User: How does this minibinder sit on its target, the regulatory protein RecX from Bacteroidota?

Target: MNTKRTGYLDEKIALVRAQRLCSRREKCISEVRKDLVRWNVDPGSMEEIVKTLVRQGYIDEERYAVTFARDRVHLNRWGLRKVEYALKSKGISASNIKKAIDEVRELVSLESICDLMEKKARSVKYSNPEELKVKLIRFGLSRGFTYDEVSAAVDIIIRR

Starting design: MSYYDVSDEFRRELIEQLRKMFRDYREYLRRGQIRAARLLFRVFIEYAEFYGLDVDDVLREILQ

Modelled complex:
């Protein structure tokens, strides 16, 4: 391994490796920074590597946020609160988070939440209806729905 | 993920959801639904902590 500062990975090798990873799946800046740290890249080189990846279109945080939101809502049935929190934790800007949430907002409905609650209710153990309600609320909150959304859905399915 | 700060708007929305949850918790207690109340309070704590909020700070704000 050719190193410049006591074992650092070569900057050009790191760039090519990062380009390859970004080609396999969307990556945000914070994810790439973690890869560069793990590869022992010189901290002084990381910002230029990230700038190059952004300039070349390998990193695009708007595209990342929209893709992330679509996948989590559509495939994993996440609530929008969980999507927003996860994107914030990744360092995605407020404007790109807003764009991503706006893109998927219509995929979350009271009826879709009711369907999830009905399915979960089939496997929940409980001694009385109020215990069932609270356990379903716990599940819905863990999926990233709001207390208002989950409470409304649970009230509907318990009356059915 | 608890160490990242949330926006002031996001935090205010979380606090309002937690306030509603705490109100329902107290209603369960008033009605004698102790098992449901204890579970809902555990859910309250879990919800707050998942989003990085200090439960004592939340309770202080809710009870003011």

Expert: The structures and binding effects here are all computed predictions, not laboratory measurements. The binder, 64 residues long, meets a mostly helical surface with two helices. Residues named here from 81 upward are the target's.

On helix 1, F10, E13 and L14 gather around the target's R81, while Q17, K20, M21 and D24 face Y147 and D148, and Y28 reaches E130 and V134. On helix 2, L39 and L40 cover V134, V43 and E46 meet R138, Y47 lies against L141, and F50 and Y51 rest on Y85. Each step is made from, and compared with, the best design so far, called the reference.

User: The first step changes E to K at position 13 and L to E at position 14. E13 forms a salt bridge with R81, and L14 lies against it. What happens?

Expert: The pair is predicted to be deleterious, so the starting design remains the reference. E14 takes over the salt bridge, while K13 finds no lasting partner. Placing a positive charge near an arginine and losing the leucine's packing could both contribute.

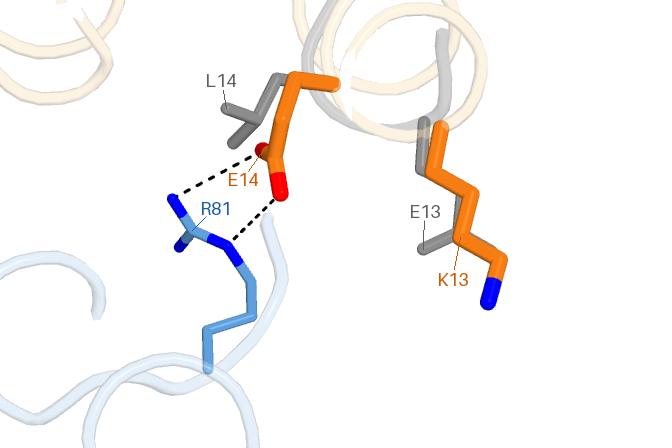
E to K at position 13 and L to E at position 14 near R81, with old side chains gray, new ones orange and target residues blue. These views use one predicted model apiece and draw its polar contacts as dashes; the text goes by what most predictions agree on, which may be fewer bonds.

User: What about Q to S at position 17? Q17 lies against Y147 and hydrogen-bonds to D148 and the backbone of both residues.

Expert: The modelled interface improves, and this becomes the reference. S17 hydrogen-bonds to R81 instead, as does the binder's Y47. The shorter side chain may leave the arginine room to settle between these polar partners.

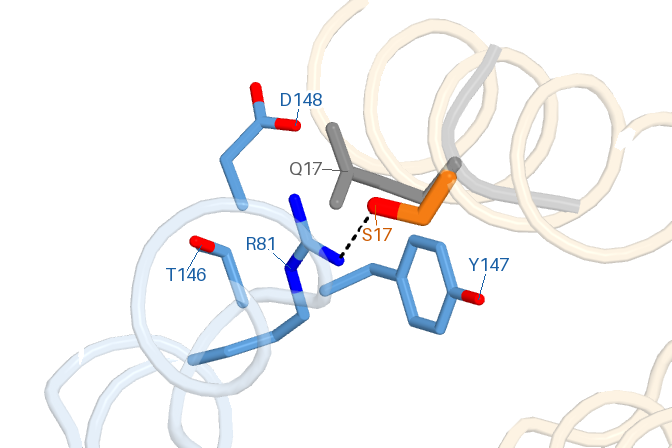
Q to S at position 17, with R81, T146, Y147 and D148.

User: Next come Y to N at position 3 and K to A at position 20. Y3, in the N-terminal loop, has no stable target contact. K20 rests against Y147 and D148 and forms a salt bridge with the latter.

Expert: This is expected to be a far weaker binder and is dropped. The prediction cannot place it reliably. Losing the salt bridge is a plausible cause, though the loop mutation may contribute.

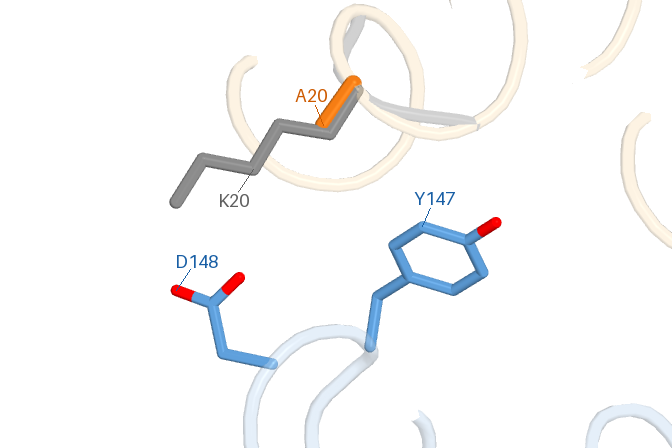
K to A at position 20 near Y147 and D148, with the variant overlaid on the earlier design's pose.

User: And M to V at position 1, with K to N at position 20? M1 has no lasting hold on the target, while K20 has those same contacts.

Expert: It ranks far worse, again with an uncertain placement, and is discarded. Asparagine is polar but lacks lysine's reach and charge. Both variants lacking K20 fare poorly, suggesting that it matters, although neither isolates it.

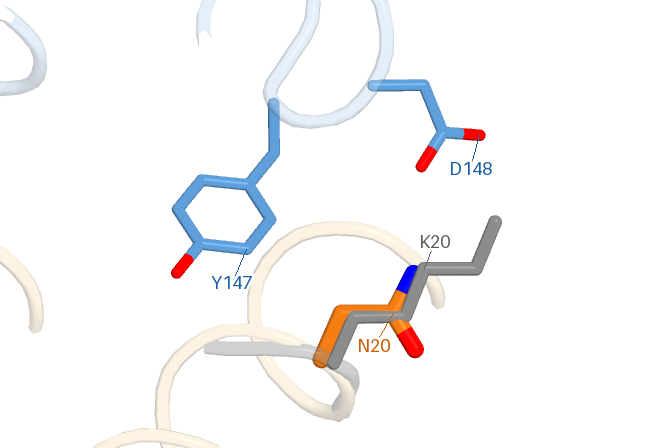
N replacing K at position 20 beside Y147 and D148, with the variant superposed on the earlier design's pose.

User: Suppose we change Y to I at position 3 and Y to F at position 51. Y3 has no regular partner, and Y51 lies against R81 and Y85.

Expert: The variant is inferior by the score, so the reference stands. Neither new residue holds a target contact, and the binder's F10 loses Y85. Removing Y51's hydroxyl may unsettle this aromatic cluster, but the two mutations cannot be separated here.

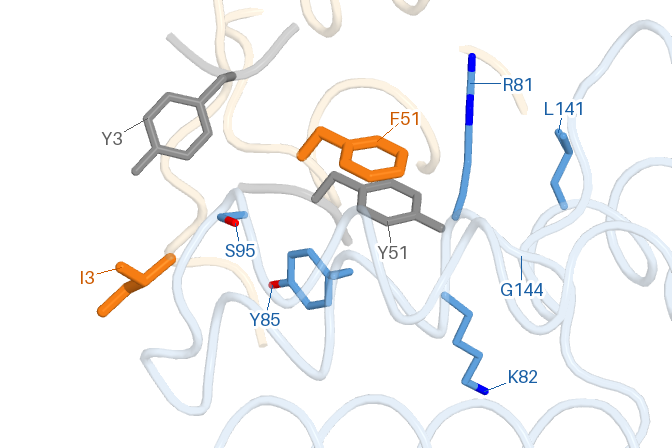
Y to F at position 51 and Y to I at position 3, with target residues including R81, K82 and Y85.

User: How about A to K at position 36, where the alanine sits against E130?

Expert: The modelled interface deteriorates sharply, and A36 stays. K36 still touches E130 but comes close to the target's positively charged K133. The binder's Y28 loses its packing against E130 and V134, and L14 loses R81. Repulsion and extra length probably shift the binder.

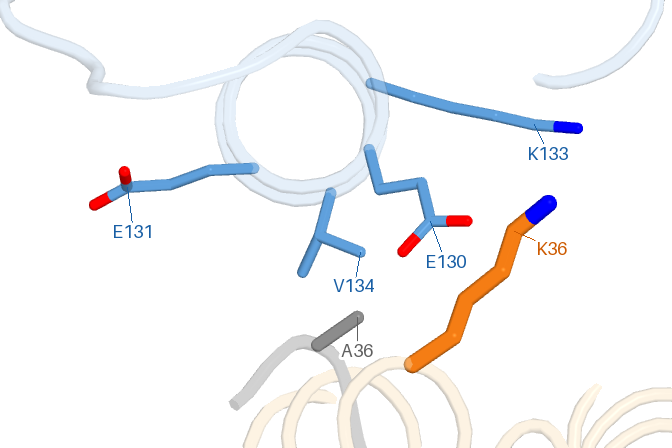
A to K at position 36, with E130, E131, K133 and V134.

User: What does F to Q at position 50 do? F50 leans on Y85.

Expert: It is predicted to be neutral and is not adopted. Q50 hydrogen-bonds to the backbone of L141, perhaps offsetting the lost aromatic contact. Elsewhere, the binder's R42 comes near the like-charged R138.

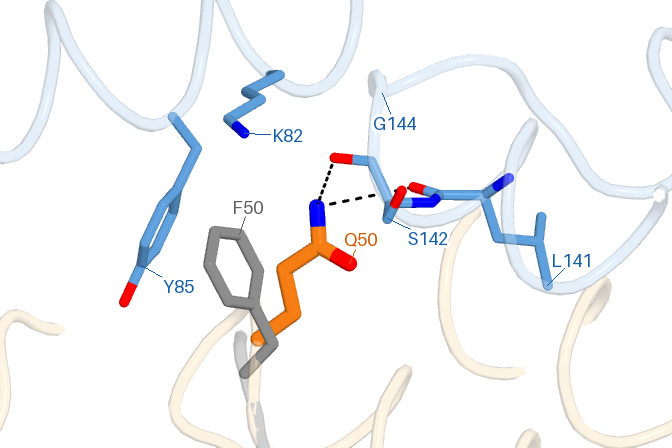
F to Q at position 50, with target residues including Y85 and L141.

User: Now take R to K at position 35 and E to L at position 46. In the reference, R35 forms a salt bridge with E131, and E46 forms one with R138.

Expert: The result ranks far worse and is set aside. K35 keeps no lasting contact, L46 only grazes R138, and R42 again approaches that arginine. Losing both salt bridges while bringing positive charges together probably explains it, though each mutation's share is unknown.

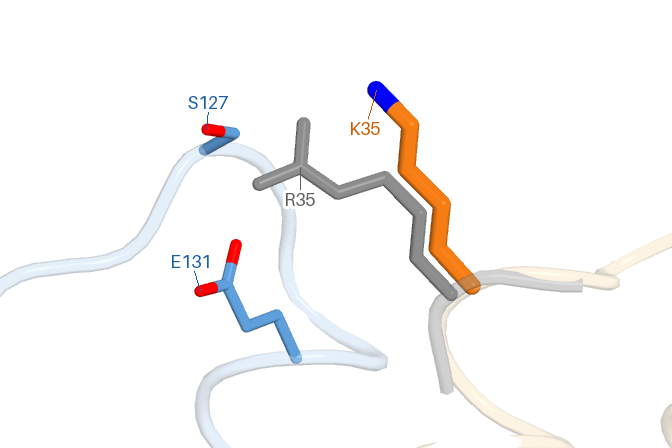
R to K at position 35, with S127 and E131.

User: Then there are S to D at position 17 and V to A at position 43. S17 hydrogen-bonds to R81, and V43 touches R138.

Expert: The ranking hardly moves, so the reference is unchanged. D17 forms a salt bridge with R81, touches Y147 and hydrogen-bonds to its backbone. A43 still meets R138, while M21 gains L141 and L39 gains E131. Burying a charge or shrinking the valine may offset these additions.

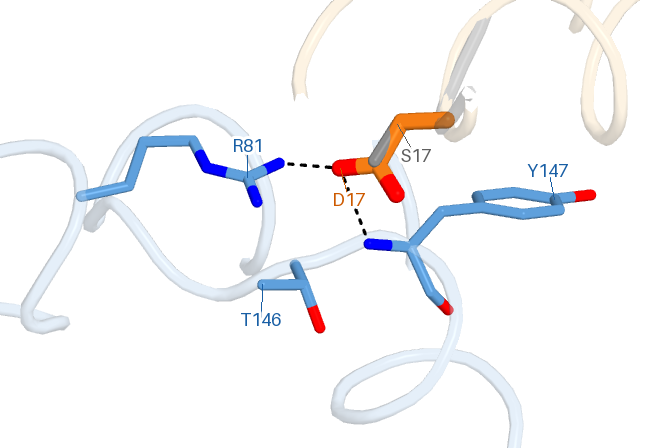
S to D at position 17, with R81, T146 and Y147.

User: What about L to F at position 40 and Y to P at position 51? L40 covers V134, while Y51 meets R81 and Y85.

Expert: Together they are predicted to be strongly deleterious and are not kept. No dependable binding arrangement emerges. Proline removes the aromatic ring and tends to disrupt helices, and phenylalanine may crowd V134. Either could be responsible.

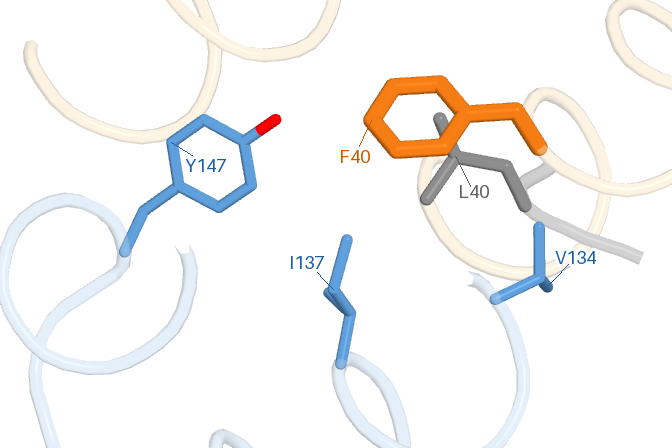
L to F at position 40, with V134, I137 and Y147.

User: Consider L to A at position 39 and F to H at position 50. L39 spans V134 and K135, and F50 rests on Y85.

Expert: This is expected to be a much weaker binder, so the reference holds. A39 reaches only V134, and H50 just brushes Y85. S17 loses its hydrogen bond to R81, and A36 loses E130. Since glutamine is tolerated at 50, the shortened leucine is a suspect, but histidine could have its own cost.

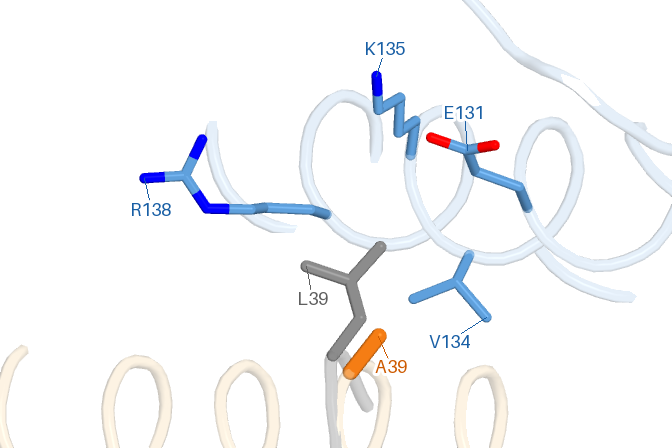
L to A at position 39, with E131, V134, K135 and R138.

User: What if S to D at position 17 is combined with F to Q at position 50? The contacts at stake are S17 with R81 and F50 with Y85.

Expert: The combination is far inferior by the score and is dropped. Its position on the target is uncertain, leaving no contacts to explain why. Each mutation appears earlier in a neutral step, D17 alongside A43, so tolerance in one setting need not transfer to another.

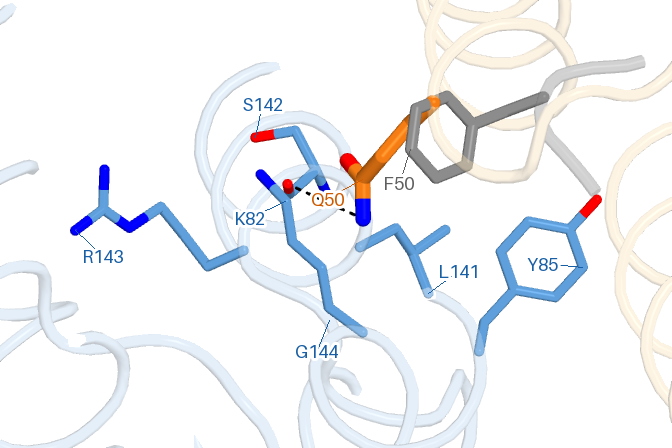
F to Q at position 50, with target residues including Y85, L141 and S142.

User: Next are E to S at position 13 and Y to L at position 47. By now E13 only skims R81. Y47 hydrogen-bonds to R81 and lies against L141.

Expert: The pair is predicted to be beneficial, and both mutations enter the reference. S13 makes side-chain and backbone hydrogen bonds with R81, while L47 keeps the L141 contact. S17 gains a hydrogen bond to the Y147 backbone, and M21 reaches L141. Smaller side chains may let the helices seat more closely, though neither mutation can take the credit alone.

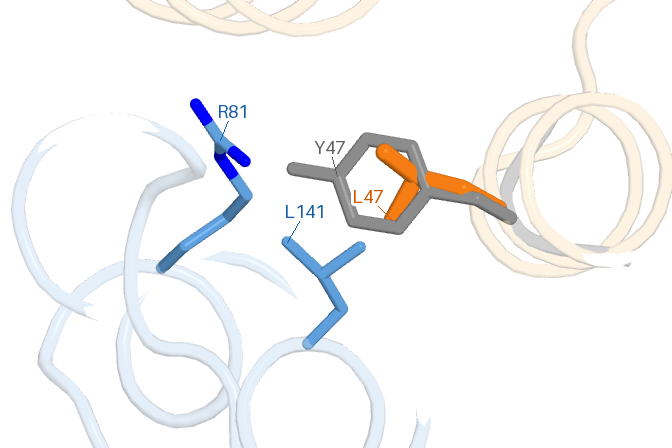
Y to L at position 47, with R81 and L141.

User: How do M to W at position 21 and Y to F at position 51 fare? M21 touches L141 and Y147, and Y51 still meets R81 and Y85.

Expert: They rank far worse and are not carried forward. The binder cannot be placed with confidence. A rigid tryptophan may not fit where flexible methionine does, but the change at 51 might be enough by itself.

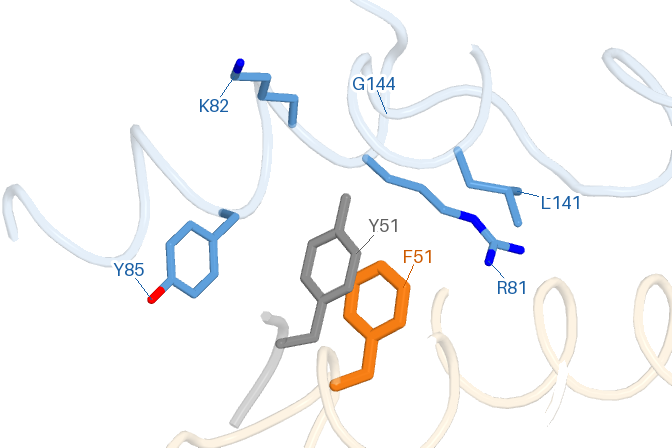
Y to F at position 51, with target residues including R81, Y85 and L141.

User: And Y to P at position 4? This loop tyrosine has no persistent target contact.

Expert: The modelled interface is about as good as before, and Y4 stays. P4 settles against Y85, K88 and S89, but contacts from a presumably mobile end seem to add little.

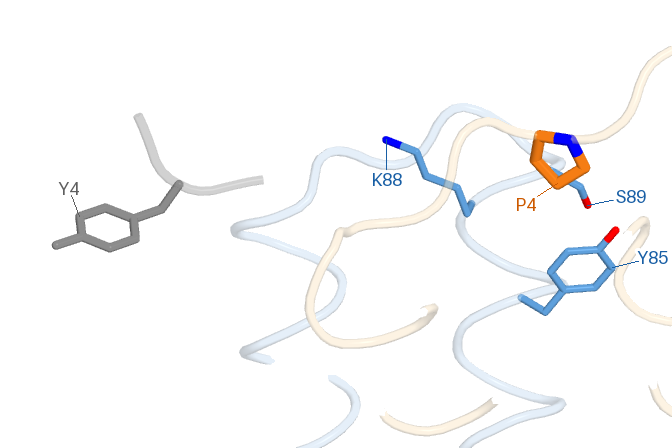
Y to P at position 4 near Y85, K88 and S89, with the old binder overlaid on the new pose.

User: What about Y to F at position 51 alone, given Y51's packing against R81 and Y85?

Expert: It is predicted to be strongly deleterious, so Y51 remains. F51 touches the same residues, and the contacts do not explain the drop. Only the hydroxyl is missing, which suggests it matters, perhaps by suiting the polar surroundings of R81. This fits the poorer ranking of every variant that replaces Y51.

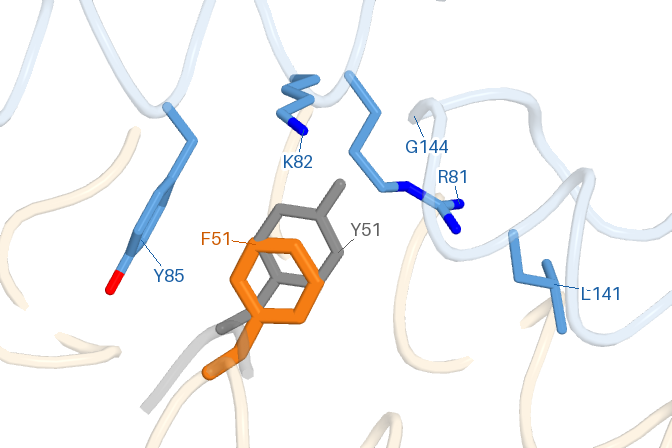
Y to F at position 51, with R81, K82, Y85, L141 and G144.

User: Now take A to V at position 36 and R to E at position 42. A36 has only faint contact with E130 and V134, and R42 has no steady partner.

Expert: This is expected to be a stronger binder and becomes the reference. V36 rests against E130, and E42 forms a salt bridge with R138, although Y28 loses V134. Reversing the charge plausibly turns potential repulsion into attraction, while valine adds modest bulk without lysine's length or charge. Their separate contributions are unknown.

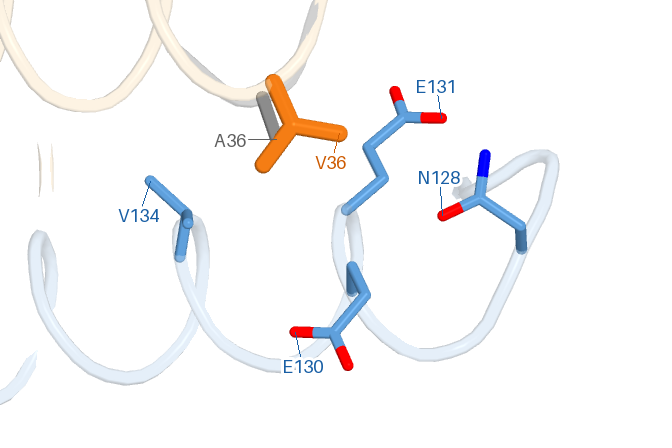
A to V at position 36, with N128, E130, E131 and V134.

User: What happens with F to M at position 50? At this point F50 makes only glancing contact with K82 and Y85.

Expert: It ranks about the same and is not adopted. M50 lies against S142 instead, apparently exchanging one peripheral contact for another.

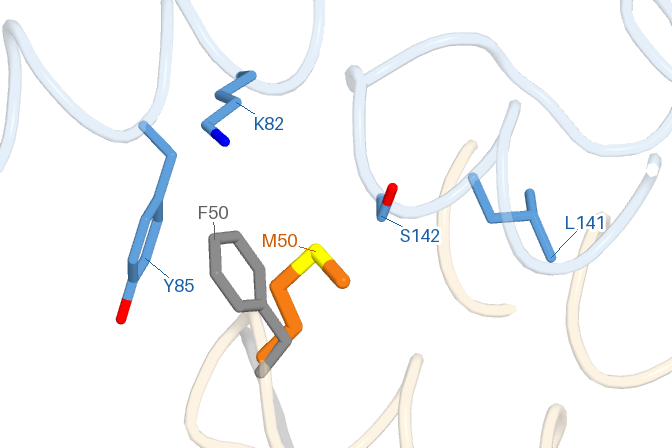
F to M at position 50, with K82, Y85, L141 and S142.

User: Which design is best overall, and what does this target want?

Expert: The best design carries E to S at position 13, Q to S at position 17, A to V at position 36, R to E at position 42 and Y to L at position 47. It ranks far better than the start, with a confidently predicted interface.

Final design: MSYYDVSDEFRRSLIESLRKMFRDYREYLRRGQIRVARLLFEVFIELAEFYGLDVDDVLREILQ

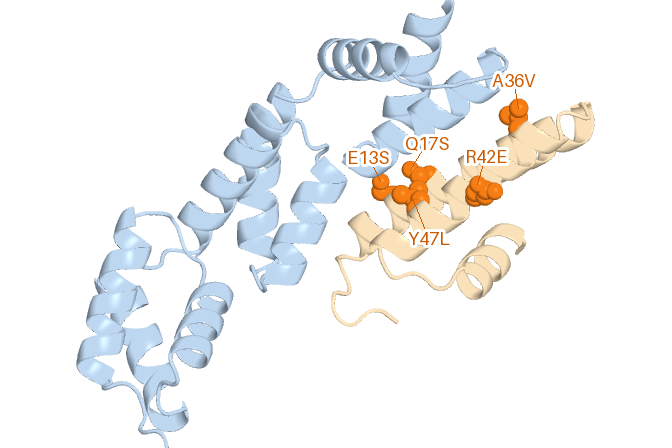
The whole final complex, with the target pale blue, the binder pale orange and side chains that differ from the start as orange spheres.

The predictions favor small hydrogen-bonding residues at 13 and 17 around R81, supported by F10 and L14, and tyrosine at 51 against R81 and Y85. They favor nonpolar packing from M21 and L47 on L141, L39 and L40 on V134, and a compact, uncharged residue at 36 beside E130. D24 and Y28 supply hydrogen bonds to Y147 and E130. Charges are best matched, with K20 facing D148 and glutamates at 42 and 46 facing R138, although these preferences rest on paired mutations.

Position 50 tolerates glutamine or methionine as single changes, and extra contacts from the N-terminal loop bring no clear gain. The predictions argue against removing Y51's hydroxyl, placing lysine at 36 near K133, and assuming that separately tolerated mutations will combine. Less certainly, they disfavor giving up the salt bridges at 20, 35 and 46, shortening L39, or putting large aromatics at 21 and 40.